The target is the protein GrpE.

Target sequence: MAEQEKNPADEILESPVAEEQQTDAAAATADAAELPDAQTLAQELETVTTEMDELRDQLLRTQADFMNVRRRAEQDVEKAHKFGVEKFANEMLPVVDSLERAVETFDKEDAATQAIREGVELTLGMLVSGLNKFKIESVDPQGTAFDPALHQAMSLVDAPDTAPNTVVAVVQKGYTLNGRLLRPAMVMVSKS

Starting binder sequence: SIEDELEEKYEKLYELYKKDGNPVMIAIVRFIYVYAMKVEDEELKEMLLDILSQLLEYKEKKDS

Predicted structure:
Amino acid sequence: MAEQEKNPADEILESPVAEEQQTDAAAATADAAELPDAQTLAQELETVTTEMDELRDQLLRTQADFMNVRRRAEQDVEKAHKFGVEKFANEMLPVVDSLERAVETFDKEDAATQAIREGVELTLGMLVSGLNKFKIESVDPQGTAFDPALHQAMSLVDAPDTAPNTVVAVVQKGYTLNGRLLRPAMVMVSKS
Amino acid sequence: SIEDELEEKYEKLYELYKKDGNPVMIAIVRFIYVYAMKVEDEELKEMLLDILSQLLEYKEKKDS
């Protein structure tokens, strides 16, 4: 009482069209349970092949899109870091200026303020060191030739023992970030 | 977290300088702490934490 129809194996799919194929193939396939005819298999193969090509193309496009998104994200992180460092520099320069002025103001002979002076000097040194780690570097050009790319002259002064166009005093230090000028050094320049 | 370390260093420094009657250093330490809490860049935040840590080491050695 077993049901056994739906026989044809791949051997029968040597199809009626290419059908000089032998009927003997059908008789020899005891293990074939059920096989689609050759036209159906050819259609299914073409469909699967087309779907594979479409999926491959989609994968390649998705991979390209992922790489572009990843590259954009990496660029955005770098821009945010550079912006943050520049903002930090601009906000810290007045603080550095104030600490430098405070150090100059302390009476070196007053033992009651020695601890305050030492704490301020130490903090200033640590802050400058930290700025240097982020490539924020001072422009402190006393005794050098005036350089309009890095310096801004506040006044010309008579300094007869000094070469002309020389920085005789730095009123306020300048700073660079990665070699780009953030602010010029404010200087007094010799006219003689 | 960096924020927890910042707060710990700040609180210790505040008490040490308050004990010394040193409002200038209190103002400086508070500024560094408040600014570091606002900074989004982790490397800058770590640099500011390192400043507080070095100040604390210095102050503790000086007081001992």

All structures and effects on binding here are computed rather than measured, and may not hold in reality.

## Round 1: L48D

Binder L48, in helix 3, rests against target F88. With aspartate there, predicted affinity is far lower than for the starting design, our first incumbent. The variant has no reliable placement on GrpE, probably because burying a carboxylate against a phenyl ring strips it of water and offers no polar partner.

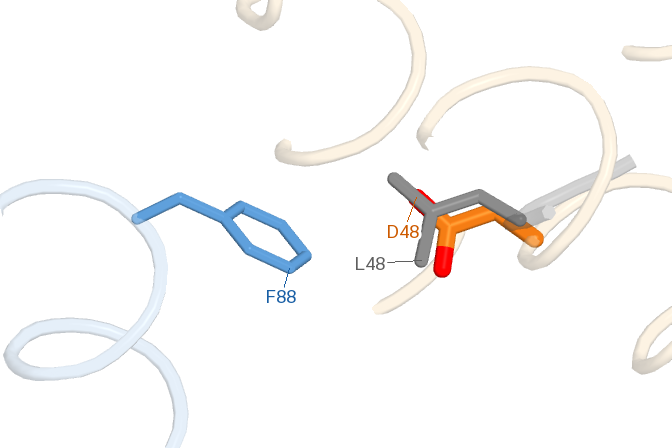
L48D beside target F88, with the old side chain gray, the new one orange and the target residue blue. Each close-up shows one of several predicted models, with close polar atoms joined by dashes; the text follows the consensus of the predictions, so the two can differ.

## Round 2: V24D

V24, early in the binder's helix 2, touches target I116. The swap is expected to hurt badly, and no convincing complex emerges. Aspartate is close to valine in size, so the likely trouble is charge at a hydrophobic contact.

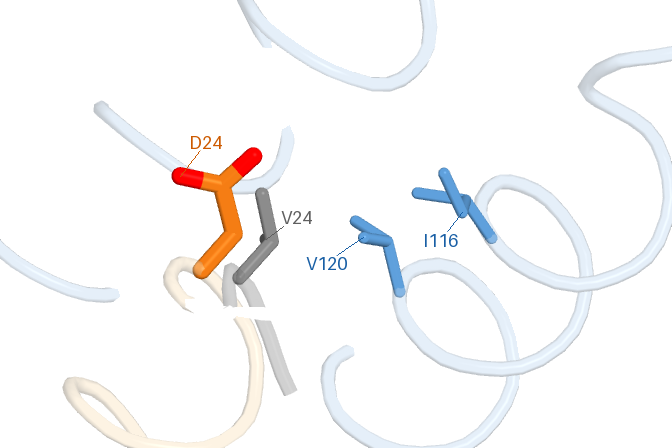
V24D with target I116 and V120.

## Round 3: V29P

Binder V29 lies within helix 2 and makes no lasting contact with GrpE. Predicted affinity is much lower with proline, and the binding mode becomes uncertain. Contacts don't explain this; a mid-helix proline breaks backbone hydrogen bonding and may displace the binder's interface residues I28 and F31.

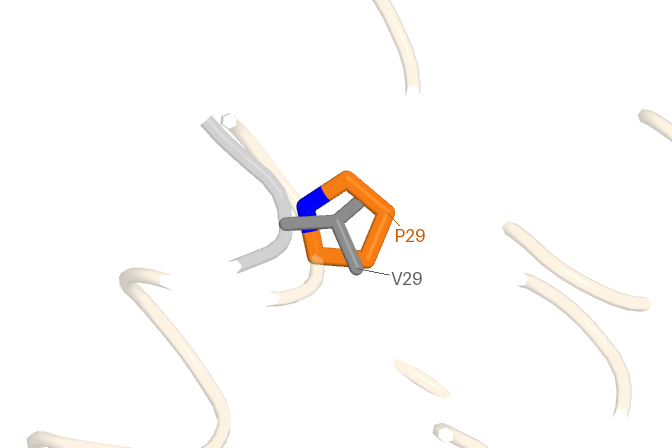
V29P, with no target residue near enough to draw.

## Round 4: M47E/Y58R

In binder helix 3, M47 nestles among target F88, G130 and F134, while Y58 leans on target L122 and hydrogen-bonds to E118. Together the swaps are expected to hurt severely, leaving no dependable pose. Glutamate seems ill suited to that aromatic pocket, and arginine may not replace the ring, but the two effects can't be separated.

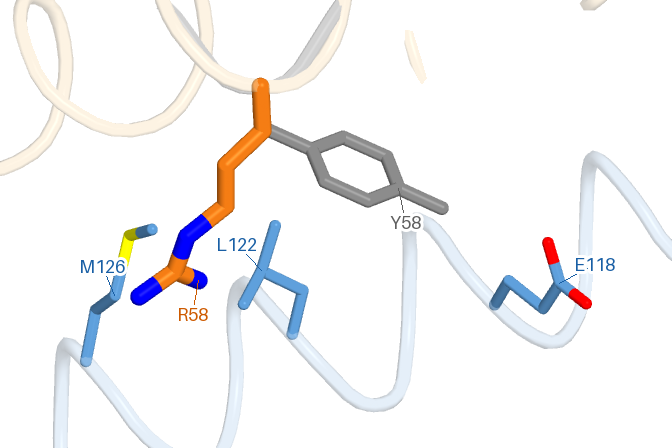
Y58R, laid onto the incumbent's pose, with target E118, L122 and M126.

## Round 5: N22L

Binder N22, in the loop before helix 2, only grazes target A115 and I116. Leucine gives a far lower predicted affinity and an unresolved interface. Such faint contacts hardly account for that; asparagine may instead cap the helix, accepting a backbone hydrogen bond as leucine's side chain cannot.

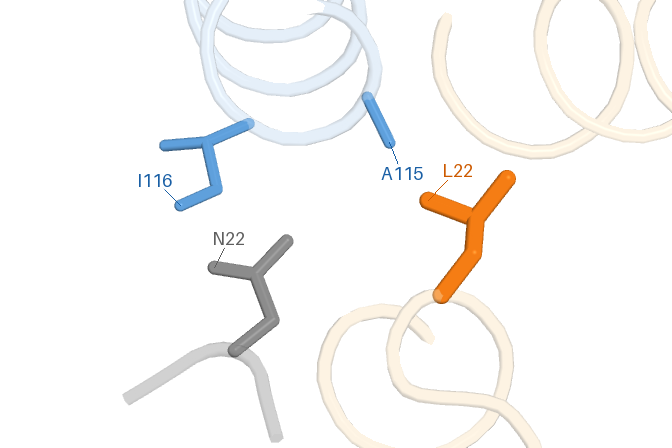
N22L, overlaid on the incumbent's pose, with target A115 and I116.

## Round 6: Q54E

Q54, on binder helix 3, lies against target M126. Predicted affinity is lower with glutamate, though the drop is smaller than in the earlier rounds. The new contacts are uncertain. Since shape hardly changes, the charge is probably unwelcome beside methionine.

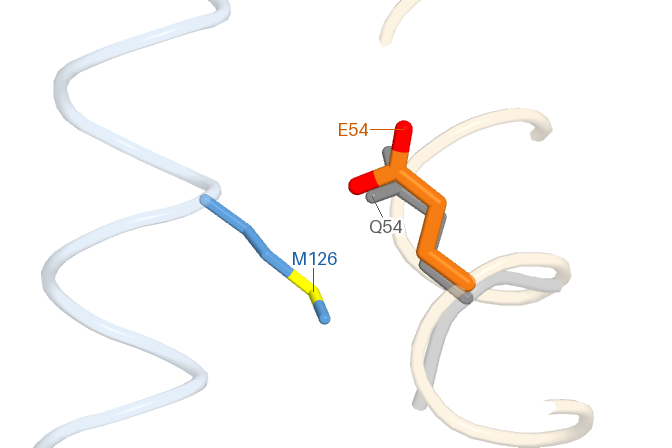
Q54E next to target M126.

## Round 7: N22W

Tryptophan now replaces the binder's loop asparagine, which brushes target A115 and I116. This is expected to hurt greatly, and the binder finds no clear position. Two different hydrophobic residues give the same result, supporting a structural role for the small polar side chain.

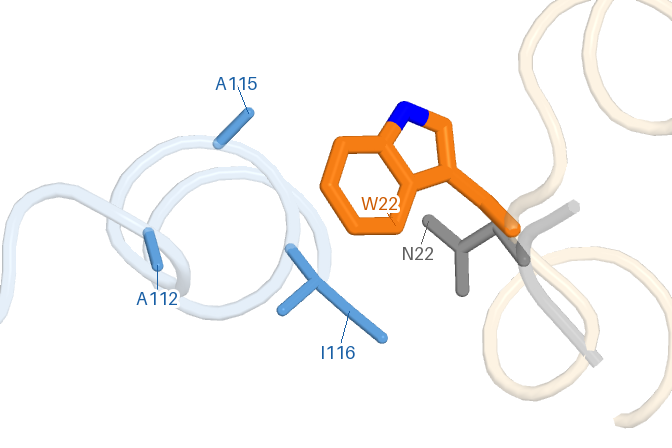
N22W with target A112, A115 and I116.

## Round 8: I51M

Binder I51, midway along helix 3, meets target M126 and L127. Predicted affinity is higher with methionine, and this variant becomes the incumbent.

M51 keeps both partners. Elsewhere, binder E43 gains a contact with target H81, and binder L48 loses target F88. A longer, unbranched side chain may fit this nonpolar surface more easily, and methionine also favors a helix more than isoleucine does.

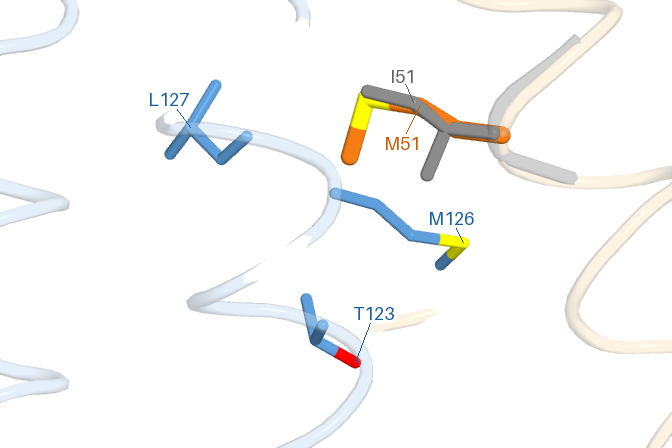
I51M among target T123, M126 and L127.

## Round 9: E43P

E43, near the start of binder helix 3, now touches target H81 and F134. Proline is expected to help a great deal, and it joins M51 in the incumbent.

P43 has the same partners, so contacts alone don't explain the gain. Unlike position 29, this site is in a helix's first turn, where proline needs no backbone NH. Its ring may stiffen the helix start while offering target F134 an uncharged surface.

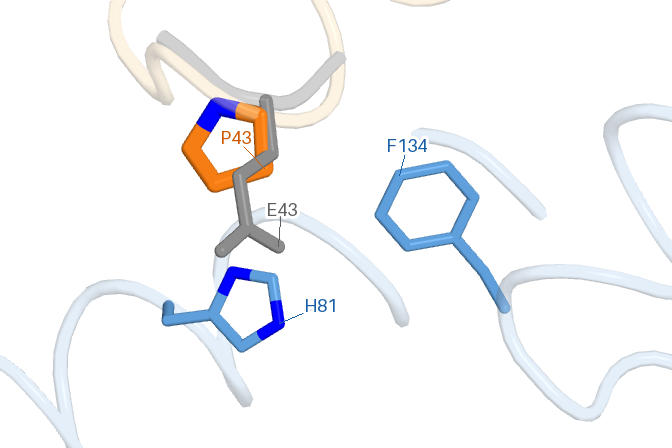
E43P with target H81 and F134.

## Round 10: M25Q

Binder M25, in helix 2, lies over target G119. With glutamine, predicted affinity is far lower than the incumbent's, and no trustworthy pose remains. Glycine leaves a hollow in the target helix that methionine plausibly fills; an amide there may lack hydrogen-bond partners.

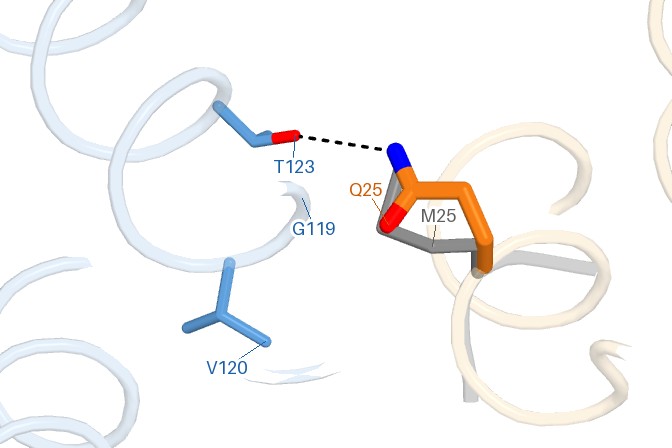
M25Q with target G119, V120 and T123.

## Round 11: L55S

L55, in binder helix 3, bridges target L122 and M126. Serine is expected to hurt substantially. The complex becomes poorly defined, presumably because a small hydroxyl side chain leaves a gap in the hydrophobic packing and supports the helix less well.

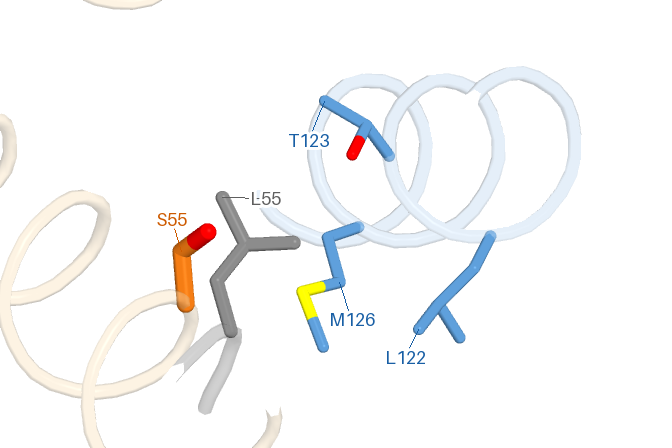
L55S facing target L122, T123 and M126.

## Round 12: M25V

Valine takes the place of binder M25, which covers target G119. Predicted affinity is much lower, with no settled binding mode. Taken with glutamine, this suggests that the position needs both reach and nonpolar character, and valine supplies only the latter.

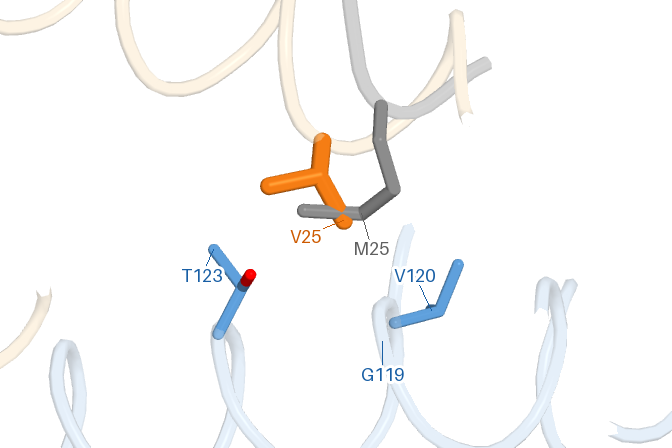
M25V opposite target G119, V120 and T123.

## Round 13: M25V/P43Q

This round changes both binder M25, over target G119, and binder P43, against target H81 and F134. The pair is expected to hurt heavily and cannot be placed reliably. M25V does that by itself, so we learn only that glutamine at 43 doesn't rescue it.

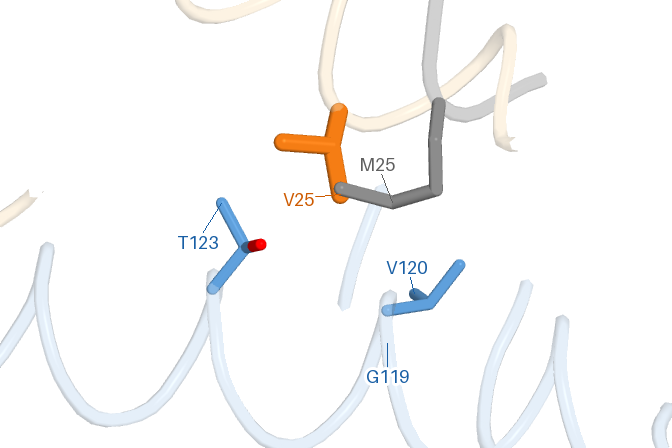
M25V from the double swap, with target G119, V120 and T123.

## Round 14: P43L

Here binder P43, the neighbor of target H81 and F134, changes alone. Leucine leaves predicted affinity far lower and the interface in doubt. If removing glutamate's charge were all that mattered, leucine should serve, so proline's compact shape or backbone restraint probably counts.

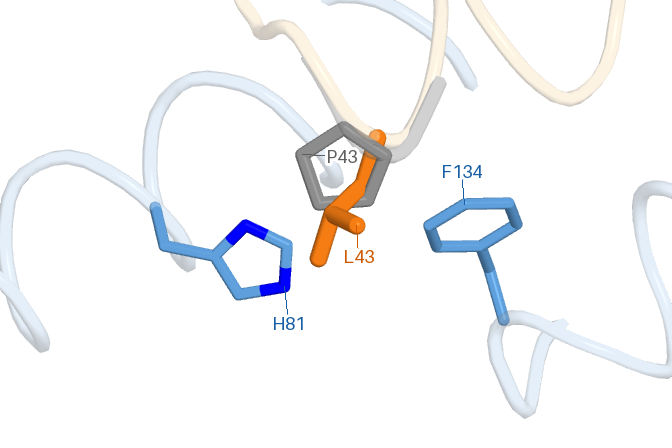
P43L beside target H81 and F134.

## Round 15: Y58Q

Binder Y58, late in helix 3, hydrogen-bonds to target E118 and sits against L122. Glutamine is expected to hurt considerably. Q58 still reaches target L122 but loses the hydrogen bond. Either that bond or the broad aromatic face could be what is missed.

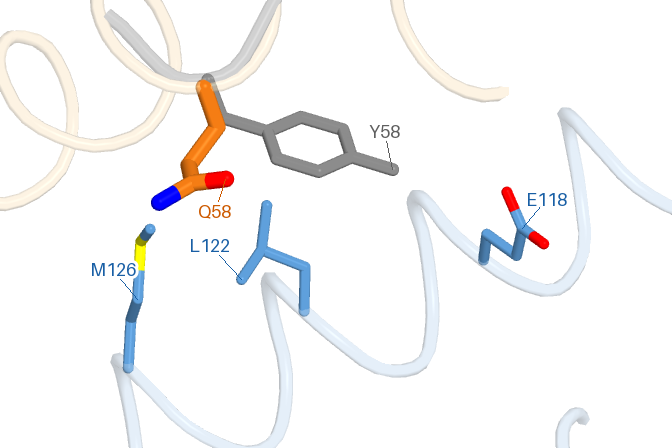
Y58Q with target E118, L122 and M126.

## Round 16: D41L/M47F

Binder D41, in the loop before helix 3, touches and hydrogen-bonds to target H81; binder M47 contacts target F88, G130 and F134. Predicted affinity is higher for the pair, and both swaps pass into the incumbent.

L41 gives up the hydrogen bond but lies against target H81 and G84. F47 keeps methionine's partners and adds target L127. Meanwhile, binder P43 loses target H81, and binder L44 loses target V85. Broader nonpolar coverage, including a ring between two target phenylalanines, may outweigh these losses, though neither swap can be credited alone.

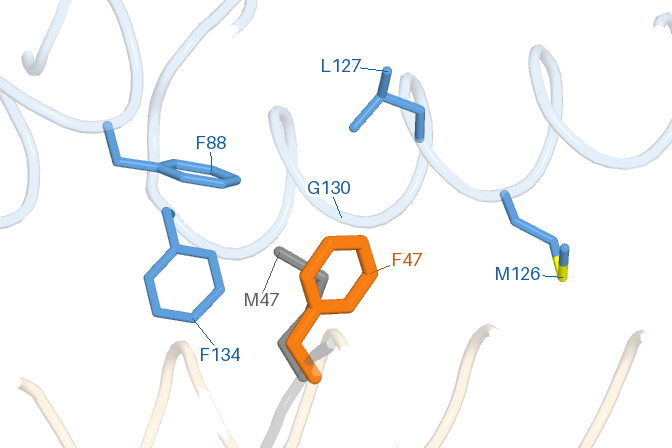
M47F amid target F88, M126, L127, G130 and F134.

## Round 17: Y35A/Y58F

Binder Y35, in helix 2, contacts target F88, E91 and M92, with a hydrogen bond to E91. Binder Y58 rests on target L122 and bonds to E118. Predicted affinity is essentially unchanged, and the incumbent keeps both tyrosines.

A35 makes no persistent contact, while F58 retains target L122 without the hydrogen bond. Binder V39 and L48 now meet target F88, perhaps compensating for the missing Y35 ring. Compared with Y58Q, this suggests that the ring at 58 matters more than its hydroxyl, although the two swaps could be offsetting each other.

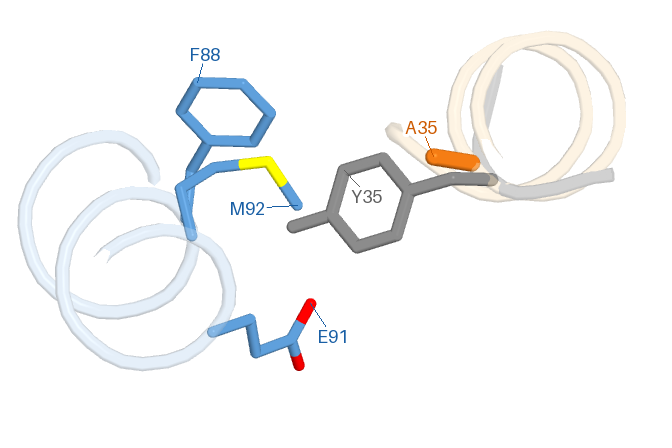
Y35A with target F88, E91 and M92.

## What GrpE asks of a binder

The highest-ranked variant is D41L/E43P/M47F/I51M, with far higher predicted affinity than the start.

Its sequence: SIEDELEEKYEKLYELYKKDGNPVMIAIVRFIYVYAMKVELEPLKEFLLDMLSQLLEYKEKKDS

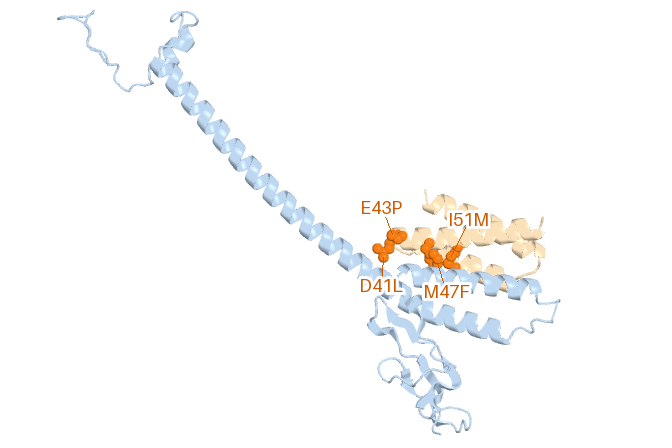
The final complex, with GrpE pale blue, the binder pale orange and side chains that differ from the start as orange spheres.

The predictions favor a largely hydrophobic face on binder helices 2 and 3. Helix 2 does best with nonpolar V24 against target I116 and long, nonpolar M25 over target G119. Binder I28, F31 and L44 extend that face but are never varied, and Y35 appears replaceable, at least alongside Y58F.

Along helix 3, the preferences are proline at 43 by target F134, methionine at 51 on target M126 and L127, leucine at 55 between target L122 and M126, and probably an aromatic ring at 58. Phenylalanine at 47 and leucine at loop position 41 are favored as a pair. Binder K62 forms a modelled salt bridge with target E118, though its value is untested.

The predictions argue against negative charge at binder positions 24, 48 and 54, and possibly 47, and against shorter or polar side chains at 25 and 55. They also favor protecting the fold behind the interface: keeping N22 rather than a bulky hydrophobic residue, and using proline at the start of helix 3 but not in the middle of helix 2.